# Mutating an antibody Fv against a Desulfobulbaceae AP2 domain-containing protein

Target, an AP2 domain-containing protein from Desulfobulbaceae: MTKKRNYIGVSQDENGSWKFTVRKANGKMKIGTGYSTAKVAALMRDEYILKHGLDEKSNFPVKRMAKMRNDAYEQMFGSLK

Starting Fv, with heavy (HC) and light (LC) chains each numbered sequentially: VH: QVQLVQSGAEVKKPGSSVKVSCKASGGSISLDRFSWVRQAPGQGLEWMGWIIPYFRKTNYAQKFQGRVIITADESSNTAYMELNSLKSEDTAVYYCAKGTTEELRKLLGDPGPNTDIWGQGTMVTVSS VL: DIVLTQTPLSLPVSLGDQASISCRSSQSLVDSKGNTYFHWYLQKPGQSPKLLIYKVSNRASGVPDRFSGSGSGTDFTLKISRVEAEDLGVYFCSQLYNLETITFGAGTKLELK

Computed backbone of the complex, before any changes:
């Protein structure tokens, strides 16, 4: 059952594109747009939180985020023979 | 609509440094490849390096290794290129370009149309 | 380093002509995953370069179908079936082998006779 997912800080534009919002340390909002899925918008929001040490609630476990990043890096740039 | 807006023209003395900014309007820059390419007057295109912010990964052309530093600030959606130890031969228009990392987006399950967008260019003149 | 050699460096044409530009690579551009990241750009006078053809033969969004790209391995060709005034400028080939380094050809100036 994959209806509308309720990720923290994620919403859809009128054009069907997904975006995230999160409060920066300076109080202003960071907005990331241009995602084709709600899940990836949520992932990018969580990456931003982790990278900047923000005191915001995440959507995913930190271990999952690190594994996804490391796996993608290996697939793109790693030597596979 | 996404645009890349670069910092203004600069006049520099030999031996100094320059740092050119490239601000992306709309969207996050995390999953994109940002490349820096220069063009001396009347000459062709010369790649300097790129950054993929998601990986914090840079790659530099061998010619510029040790002189160029490419960074990205995701909070301001801005990429930077700093070129040190300037010489008259460094006089050129410096472009930033943002390209879709199709491979990364597919691996993350976020495919979309390929895009390739260039900034307006920044003239850097190095003269004594 | 991978060298891209474009020919010709200057291509004078009349409007309505067919034009053909060649780019040859010093090594095969087929990477370890079977991809060929070879592209064509057009730079019109006073403008930034603009992507025309990506991955050998795919037209970028908004590029008319009179532009076609072809080639394999080391030899690549851009063709324009009927040159229009808006097509004038300098054409660059480029490569991103294994997603690591980028190089450009020297450029081909398409200009009126």
């Amino acid at each position: 059952m994959t209806k509308k997912r309720n990720y923290i800080g994620v919403s859809q534009d009128e054009n069907g594109s997904w975006k995230f919002t999160v409060r920066k340390a300076n109080g202003k909002m960071k907005i990331g747009t241009g995602y084709s899925t709600a899940k990836v918008a949520a992932l990018m929001r969580d990456e931003y939180i982790l990278k900047h040490g923000l005191d915001e609630k995440s959507n995913f476990p930190v271990k999952r985020m690190a594994k996804m990043r490391n796996d993608a890096y290996e697939q793109m740039f790693g030597s596979l023979k | 609509q996404v645009q890349l807006v670069q910092s203004g023209a600069e006049v520099k003395k030999p031996g100094s440094s320059v740092k050119v900014s490239c601000k992306a309007s709309g969207g996050s820059i995390s999953l994109d490849r940002f490349s820096w390419v220069r063009q001396a007057p009347g000459q062709g295109l010369e790649w300097m390096g790129w950054i993929i912010p998601y990986f914090r990964k840079t790659n530099y052309a061998q010619k510029f290794q040790g002189r160029v530093i490419i960074t990205a600030d995701e909070s301001s959606n801005t990429a930077y290129m700093e070129l040190n130890s300037l010489k008259s031969e460094d006089t050129a228009v410096y472009y930033c370009a943002k390209g879709t990392t199709e491979e990364l987006r597919k691996l993350l399950g976020d495919p979309g149309p390929n895009t390739d967008i260039w900034g307006q260019g920044t003239m850097v003149t190095v003269s004594s | 380093d991978i060298v891209l050699t474009q020919t010709p460096l200057s291509l004078p044409v009349s409007l309505g002509d067919q034009a053909s530009i060649s780019c040859r690579s010093s090594q095969s551009l087929v990477d370890s995953k079977g991809n060929t990241y070879f592209h064509w750009y057009l730079q019109k006078p006073g403008q930034s370069p603009k992507l025309l053809i990506y991955k050998v033969s795919n037209r970028a969004s908004g590029v008319p179908d009179r532009f076609s790209g072809s080639g394999s391995g080391t030899d690549f060709t851009l063709k324009i079936s009927r040159v229009e005034a808006e097509d004038l400028g300098v054409y660059f080939c480029s490569q991103l082998y294994n997603l690591e380094t980028i190089t450009f050809g020297a450029g081909t100036k398409l200009e009126l006779k």

All structures and binding effects here are model predictions, so experiments might show something different.

## HC Y54F/P111E

Following HC Y54F/P111E, predicted binding is reduced relative to the starting design, our initial template. HC Tyr54 in CDR-H2 lies against target Met44, Glu47 and Arg69; without its hydroxyl, the ring trades Glu47 for Met68. In CDR-H3, HC Glu111 loses proline's backbone hydrogen bond to target Ser36, and neighboring HC Asp110 sheds contacts too. Either mutation could be responsible.

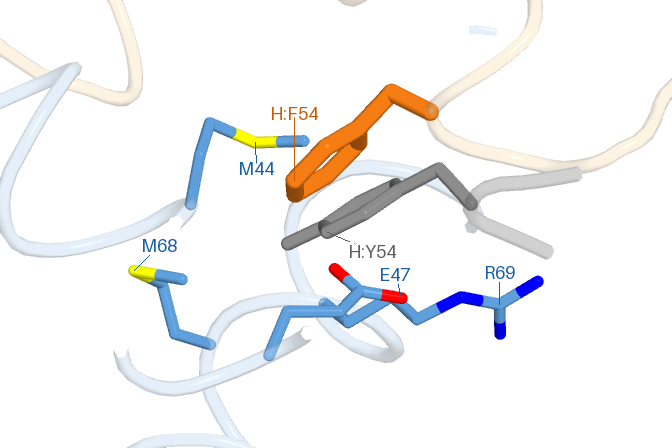
HC Y54F, with the old side chain gray, the new one orange, and target Met44, Glu47, Met68 and Arg69 blue. These views use one predicted model apiece and draw its polar contacts as dashes; the text counts only contacts that most of the models share.

## HC D110F

With HC D110F included, the binder is expected to fall far short of the template. HC Asp110 hydrogen-bonds to the target's Ser36–Thr37 loop and touches Tyr35 and Val40. A phenyl ring cannot make those bonds, a likely cause, though the mutant cannot be placed reliably enough to check.

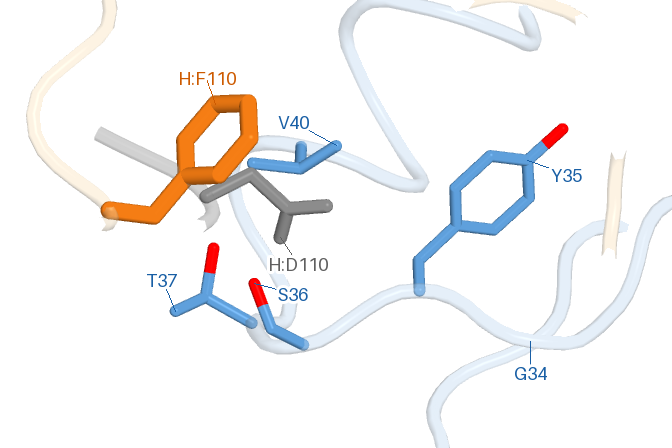
HC D110F beside target Tyr35, Ser36, Thr37 and Val40.

## HC W50V/Y54D

For the HC W50V/Y54D mutant, computed affinity falls sharply. Both CDR-H2 rings cover hydrophobic target side chains: HC Trp50 meets Phe77, and HC Tyr54 meets Met44. Smaller replacements probably forfeit that packing, and aspartate may repel target Glu47, but there is no dependable structure to show it.

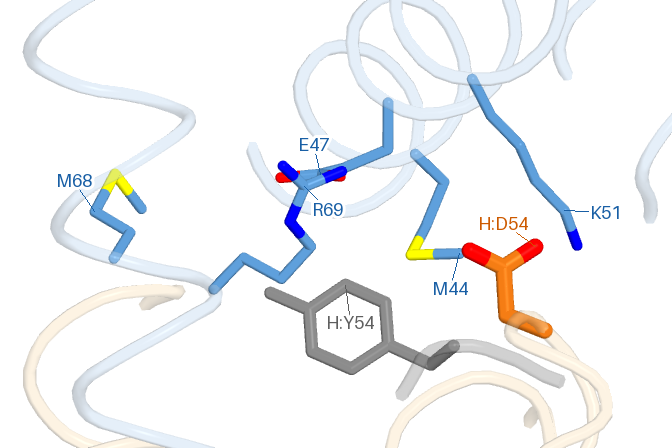
HC Y54D among target Met44, Glu47, Lys51, Met68 and Arg69.

## HC G109F

HC G109F, compared with the template, produces looser modelled binding. This CDR-H3 glycine grazes target Ser36, Thr37 and Val40, while phenylalanine merely brushes Thr37. New LC contacts with target Ser79 and Leu80 appear, so the contacts do not readily explain the loss. Perhaps the loop needs glycine's flexibility.

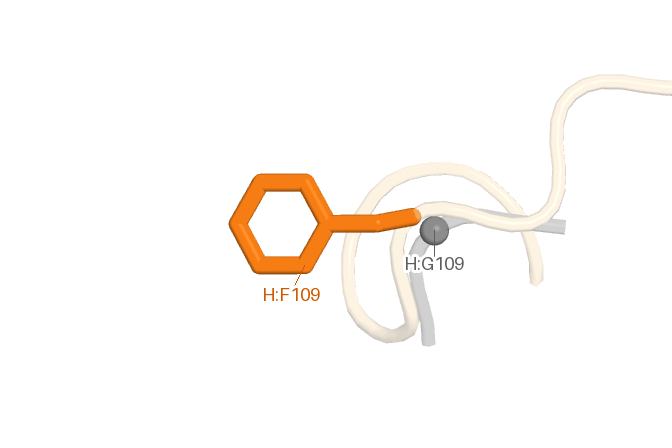
HC G109F, with no target residue near enough to draw.

## HC L31V/K57V

After HC L31V/K57V, predicted binding is weaker. In CDR-H1, HC Val31 loses leucine's packing against target Met44. In CDR-H2, HC Val57 still touches target Tyr73 but gives up lysine's hydrogen bond to it and the contact with Phe77. The valines may simply be too short, and a new salt bridge from HC Arg56 to target Glu47 does not compensate.

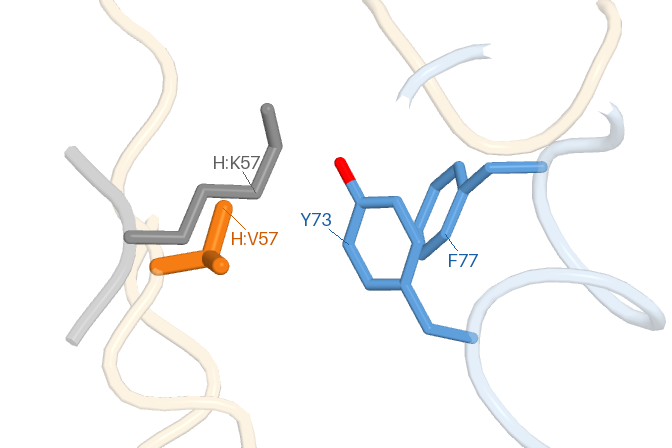
HC K57V next to target Tyr73 and Phe77.

## HC S28D

With HC S28D in place, the binder is predicted to outbind the template. The CDR-H1 serine only skims target Gly32, Thr33 and Tyr35. Aspartate forms a salt bridge with target Lys30, hydrogen-bonds to Tyr35, rests against Gly32 and pairs its backbone with Thr33. Its charge plausibly anchors the loop along this target strand. This mutant becomes the template.

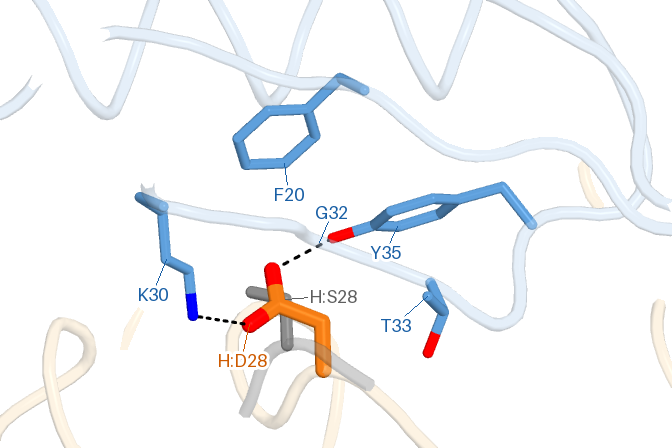
HC S28D with target Lys30, Gly32, Thr33 and Tyr35.

## HC R105P/D110Y

For HC R105P/D110Y, computed affinity drops below the new template's. HC Arg105 hardly engages the target, whereas proline meets target Ala72, Gln75 and Met76. However, HC Tyr110 loses aspartate's hydrogen bonds to target Ser36 and Thr37, and the HC Asp28 salt bridge disappears. These polar losses seem to outweigh the added packing.

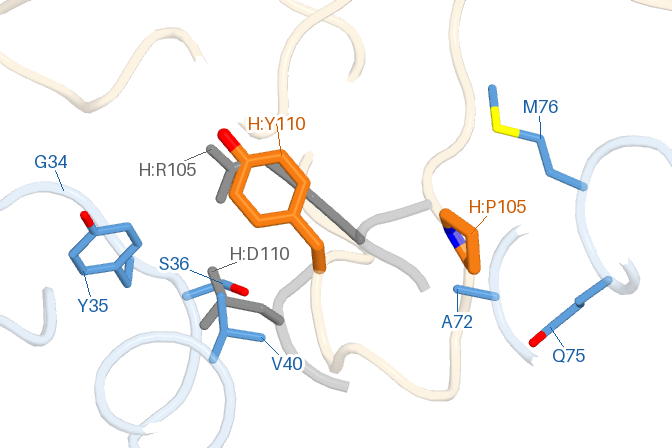
HC R105P/D110Y with target Tyr35, Ser36, Val40, Ala72, Gln75 and Met76.

## HC L107F/LC D31Y

HC L107F/LC D31Y produces tighter predicted binding than the template. In CDR-H3, HC Phe107 keeps leucine's contacts with target Ala72 and Gln75 and extends along the helix to Asp71. LC position 31, in CDR-L1, makes no lasting contact before or after. Elsewhere, LC Glu100 reaches target Phe77, while HC Asp110 loses its bond to target Thr37. The broader ring at HC 107 is a tempting explanation, but neither mutation is tested alone. Both join the template.

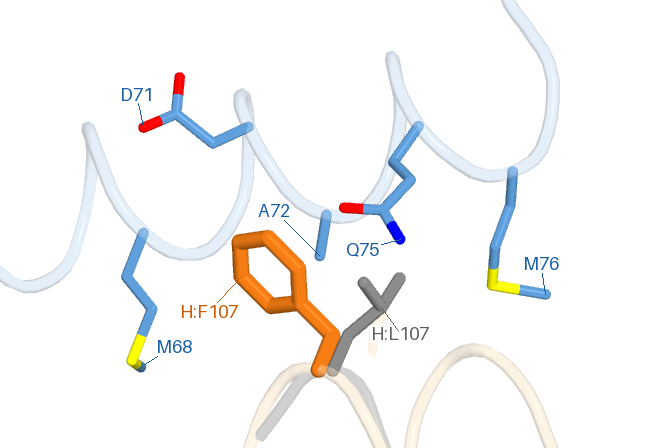
HC L107F alongside target Asp71, Ala72 and Gln75.

## HC F55I/P111E

Following HC F55I/P111E, modelled binding is reduced. HC Phe55 in CDR-H2 nestles among target Arg69, Ala72, Tyr73, Met76 and Phe77; isoleucine retains only Tyr73 and Phe77. This time HC Glu111 gains a backbone hydrogen bond to target Ser36, which points toward the missing ring as the cause without proving it.

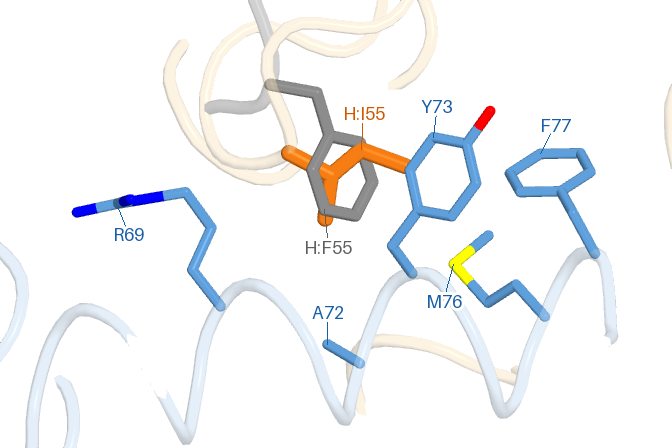
HC F55I among target Arg69, Ala72, Tyr73, Met76 and Phe77.

## HC L104Y/LC E100G

Carrying HC L104Y/LC E100G, the binder is expected to underperform the template by a wide margin. HC Tyr104 in CDR-H3 keeps leucine's contact with target Met76 and adds Ala72, but LC Gly100 in CDR-L3 loses target Phe77. HC Phe55 also leaves target Met76, and HC Lys57 loses its hydrogen bond to target Tyr73. Either added bulk or lost support could be unsettling this patch.

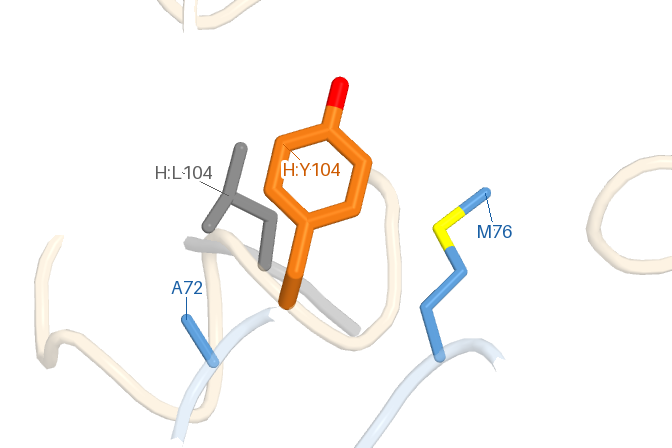
HC L104Y beside target Ala72 and Met76.

## HC D28S

For the HC D28S mutant, predicted affinity falls. Serine here preserves the backbone pairing with target Thr33 and the hydrogen bond to Tyr35. It loses the Lys30 salt bridge, the Gly32 packing and a further bond to the Thr33 backbone, supporting the idea that the carboxylate itself matters.

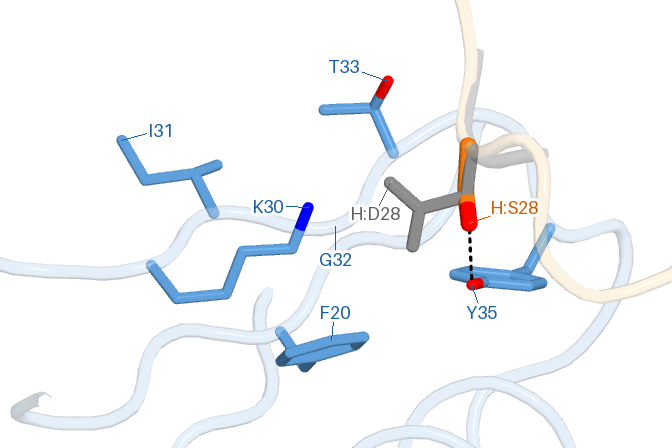
HC D28S with target Lys30, Gly32, Thr33 and Tyr35.

## HC D28S/LC L99Q

HC D28S/LC L99Q gives much looser computed binding than the template. The salt bridge to target Lys30 is lost again, while LC Gln99 in CDR-L3 touches target Met76 and Phe77 just as leucine does. HC Leu104 leaves Met76 as HC Ile52 and Thr101 reach it. The drop exceeds that of HC D28S alone, suggesting that glutamine adds a cost, though the contacts do not show why.

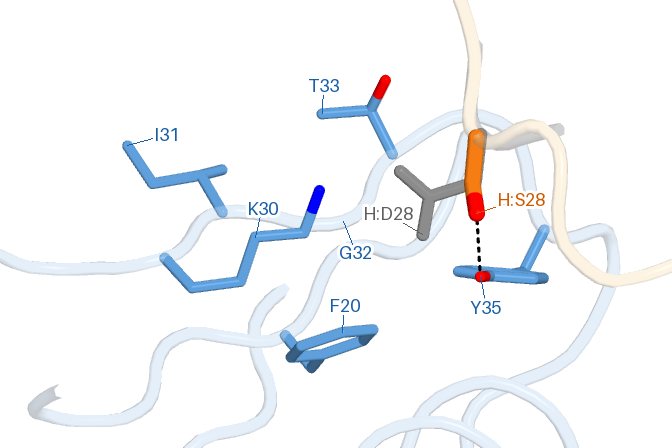
The HC D28S site of the double mutant, near target Lys30, Thr33 and Tyr35.

## LC L99N

Following LC L99N, predicted binding is essentially unaltered. Asparagine keeps leucine's packing against target Met76 and Phe77 and adds a hydrogen bond to the Met76 backbone. That may offset the packing lost by HC Leu31, Leu104 and Asp110. The template keeps its leucine.

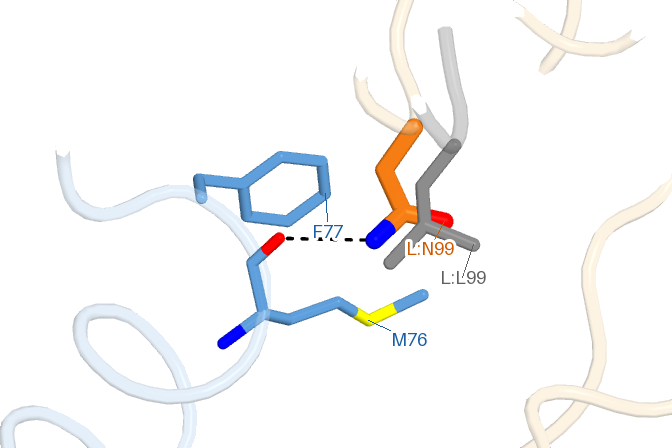
LC L99N next to target Met76 and Phe77.

## HC S30Y/R105S

With HC S30Y/R105S included, the binder is predicted to trail the template. HC Ser30 in CDR-H1 makes only glancing contact, whereas tyrosine lies against target Met44 and Glu47. HC Ser105 loses just arginine's faint touch on target Gly34. The contacts leave this result unexplained.

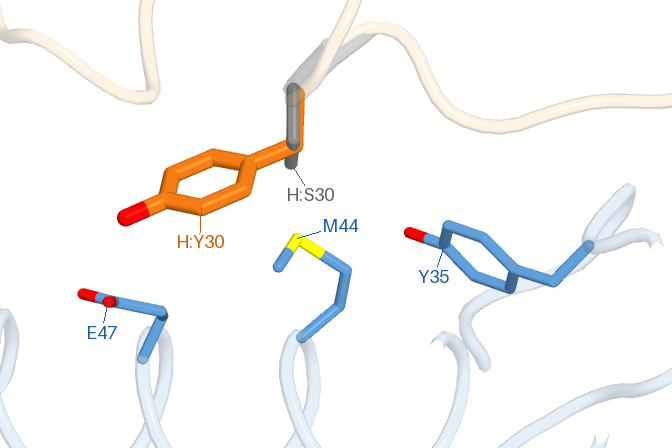
HC S30Y near target Tyr35, Met44 and Glu47.

## HC G27S/S30Q

For HC G27S/S30Q, computed affinity rises above the template's. Where serine only grazes target Met44, HC Gln30 packs against it and hydrogen-bonds to its backbone. HC position 27 goes from a light touch to a backbone hydrogen bond with target Thr33. HC Gly26 also bonds to Thr33, and HC Asn77 to target Lys30. CDR-H1 appears better seated, although the credit cannot be divided. Both mutations are kept.

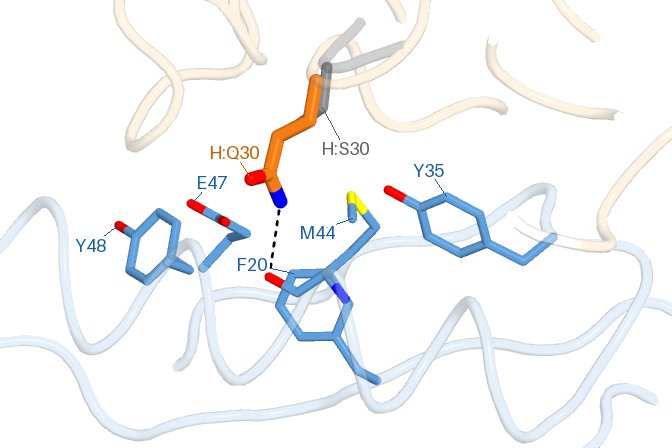
HC S30Q with target Tyr35, Met44, Glu47 and Tyr48.

## The resulting design

The best design combines HC G27S/S28D/S30Q/L107F with LC D31Y and is predicted to bind far better than the starting Fv, through a confidently modelled interface.

Its sequence: VH: QVQLVQSGAEVKKPGSSVKVSCKASGSDIQLDRFSWVRQAPGQGLEWMGWIIPYFRKTNYAQKFQGRVIITADESSNTAYMELNSLKSEDTAVYYCAKGTTEELRKFLGDPGPNTDIWGQGTMVTVSS VL: DIVLTQTPLSLPVSLGDQASISCRSSQSLVYSKGNTYFHWYLQKPGQSPKLLIYKVSNRASGVPDRFSGSGSGTDFTLKISRVEAEDLGVYFCSQLYNLETITFGAGTKLELK

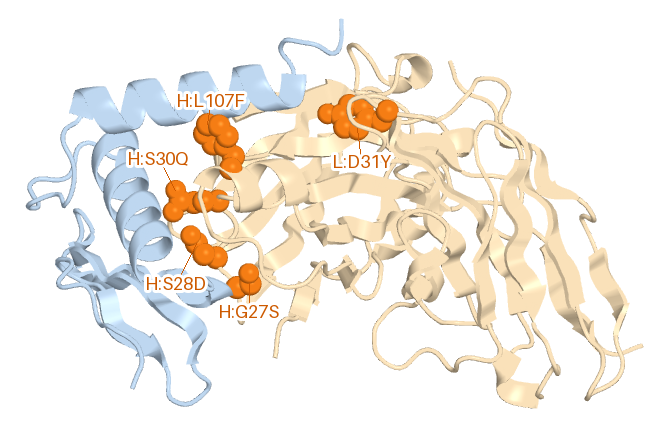
The final complex, with the target pale blue, the binder pale orange and the mutated side chains as orange spheres.

## What this target wants

Along the target's Lys30–Ser36 stretch, the predictions favor polar partners: aspartate at HC 28 for Lys30, backbone hydrogen bonds from CDR-H1 to Thr33, and aspartate at HC 110 for Ser36. Glutamine at HC 30, which reaches target Met44, is favored together with serine at HC 27.

On the target's helices, they favor broad hydrophobic packing. HC Leu31 and Tyr54 cover Met44, while HC Trp50, Phe55, Leu104 and Phe107 cover the Asp71–Phe77 face, supported by HC Lys57 and LC Glu100. LC 99 accepts leucine or asparagine.

The clearest things to avoid are aromatic rings at HC 109 or 110 and losing the carboxylate at HC 28. Paired mutations also argue, less directly, against shrinking the CDR-H2 side chains, tyrosine at HC 30 or 104, and glutamine at LC 99.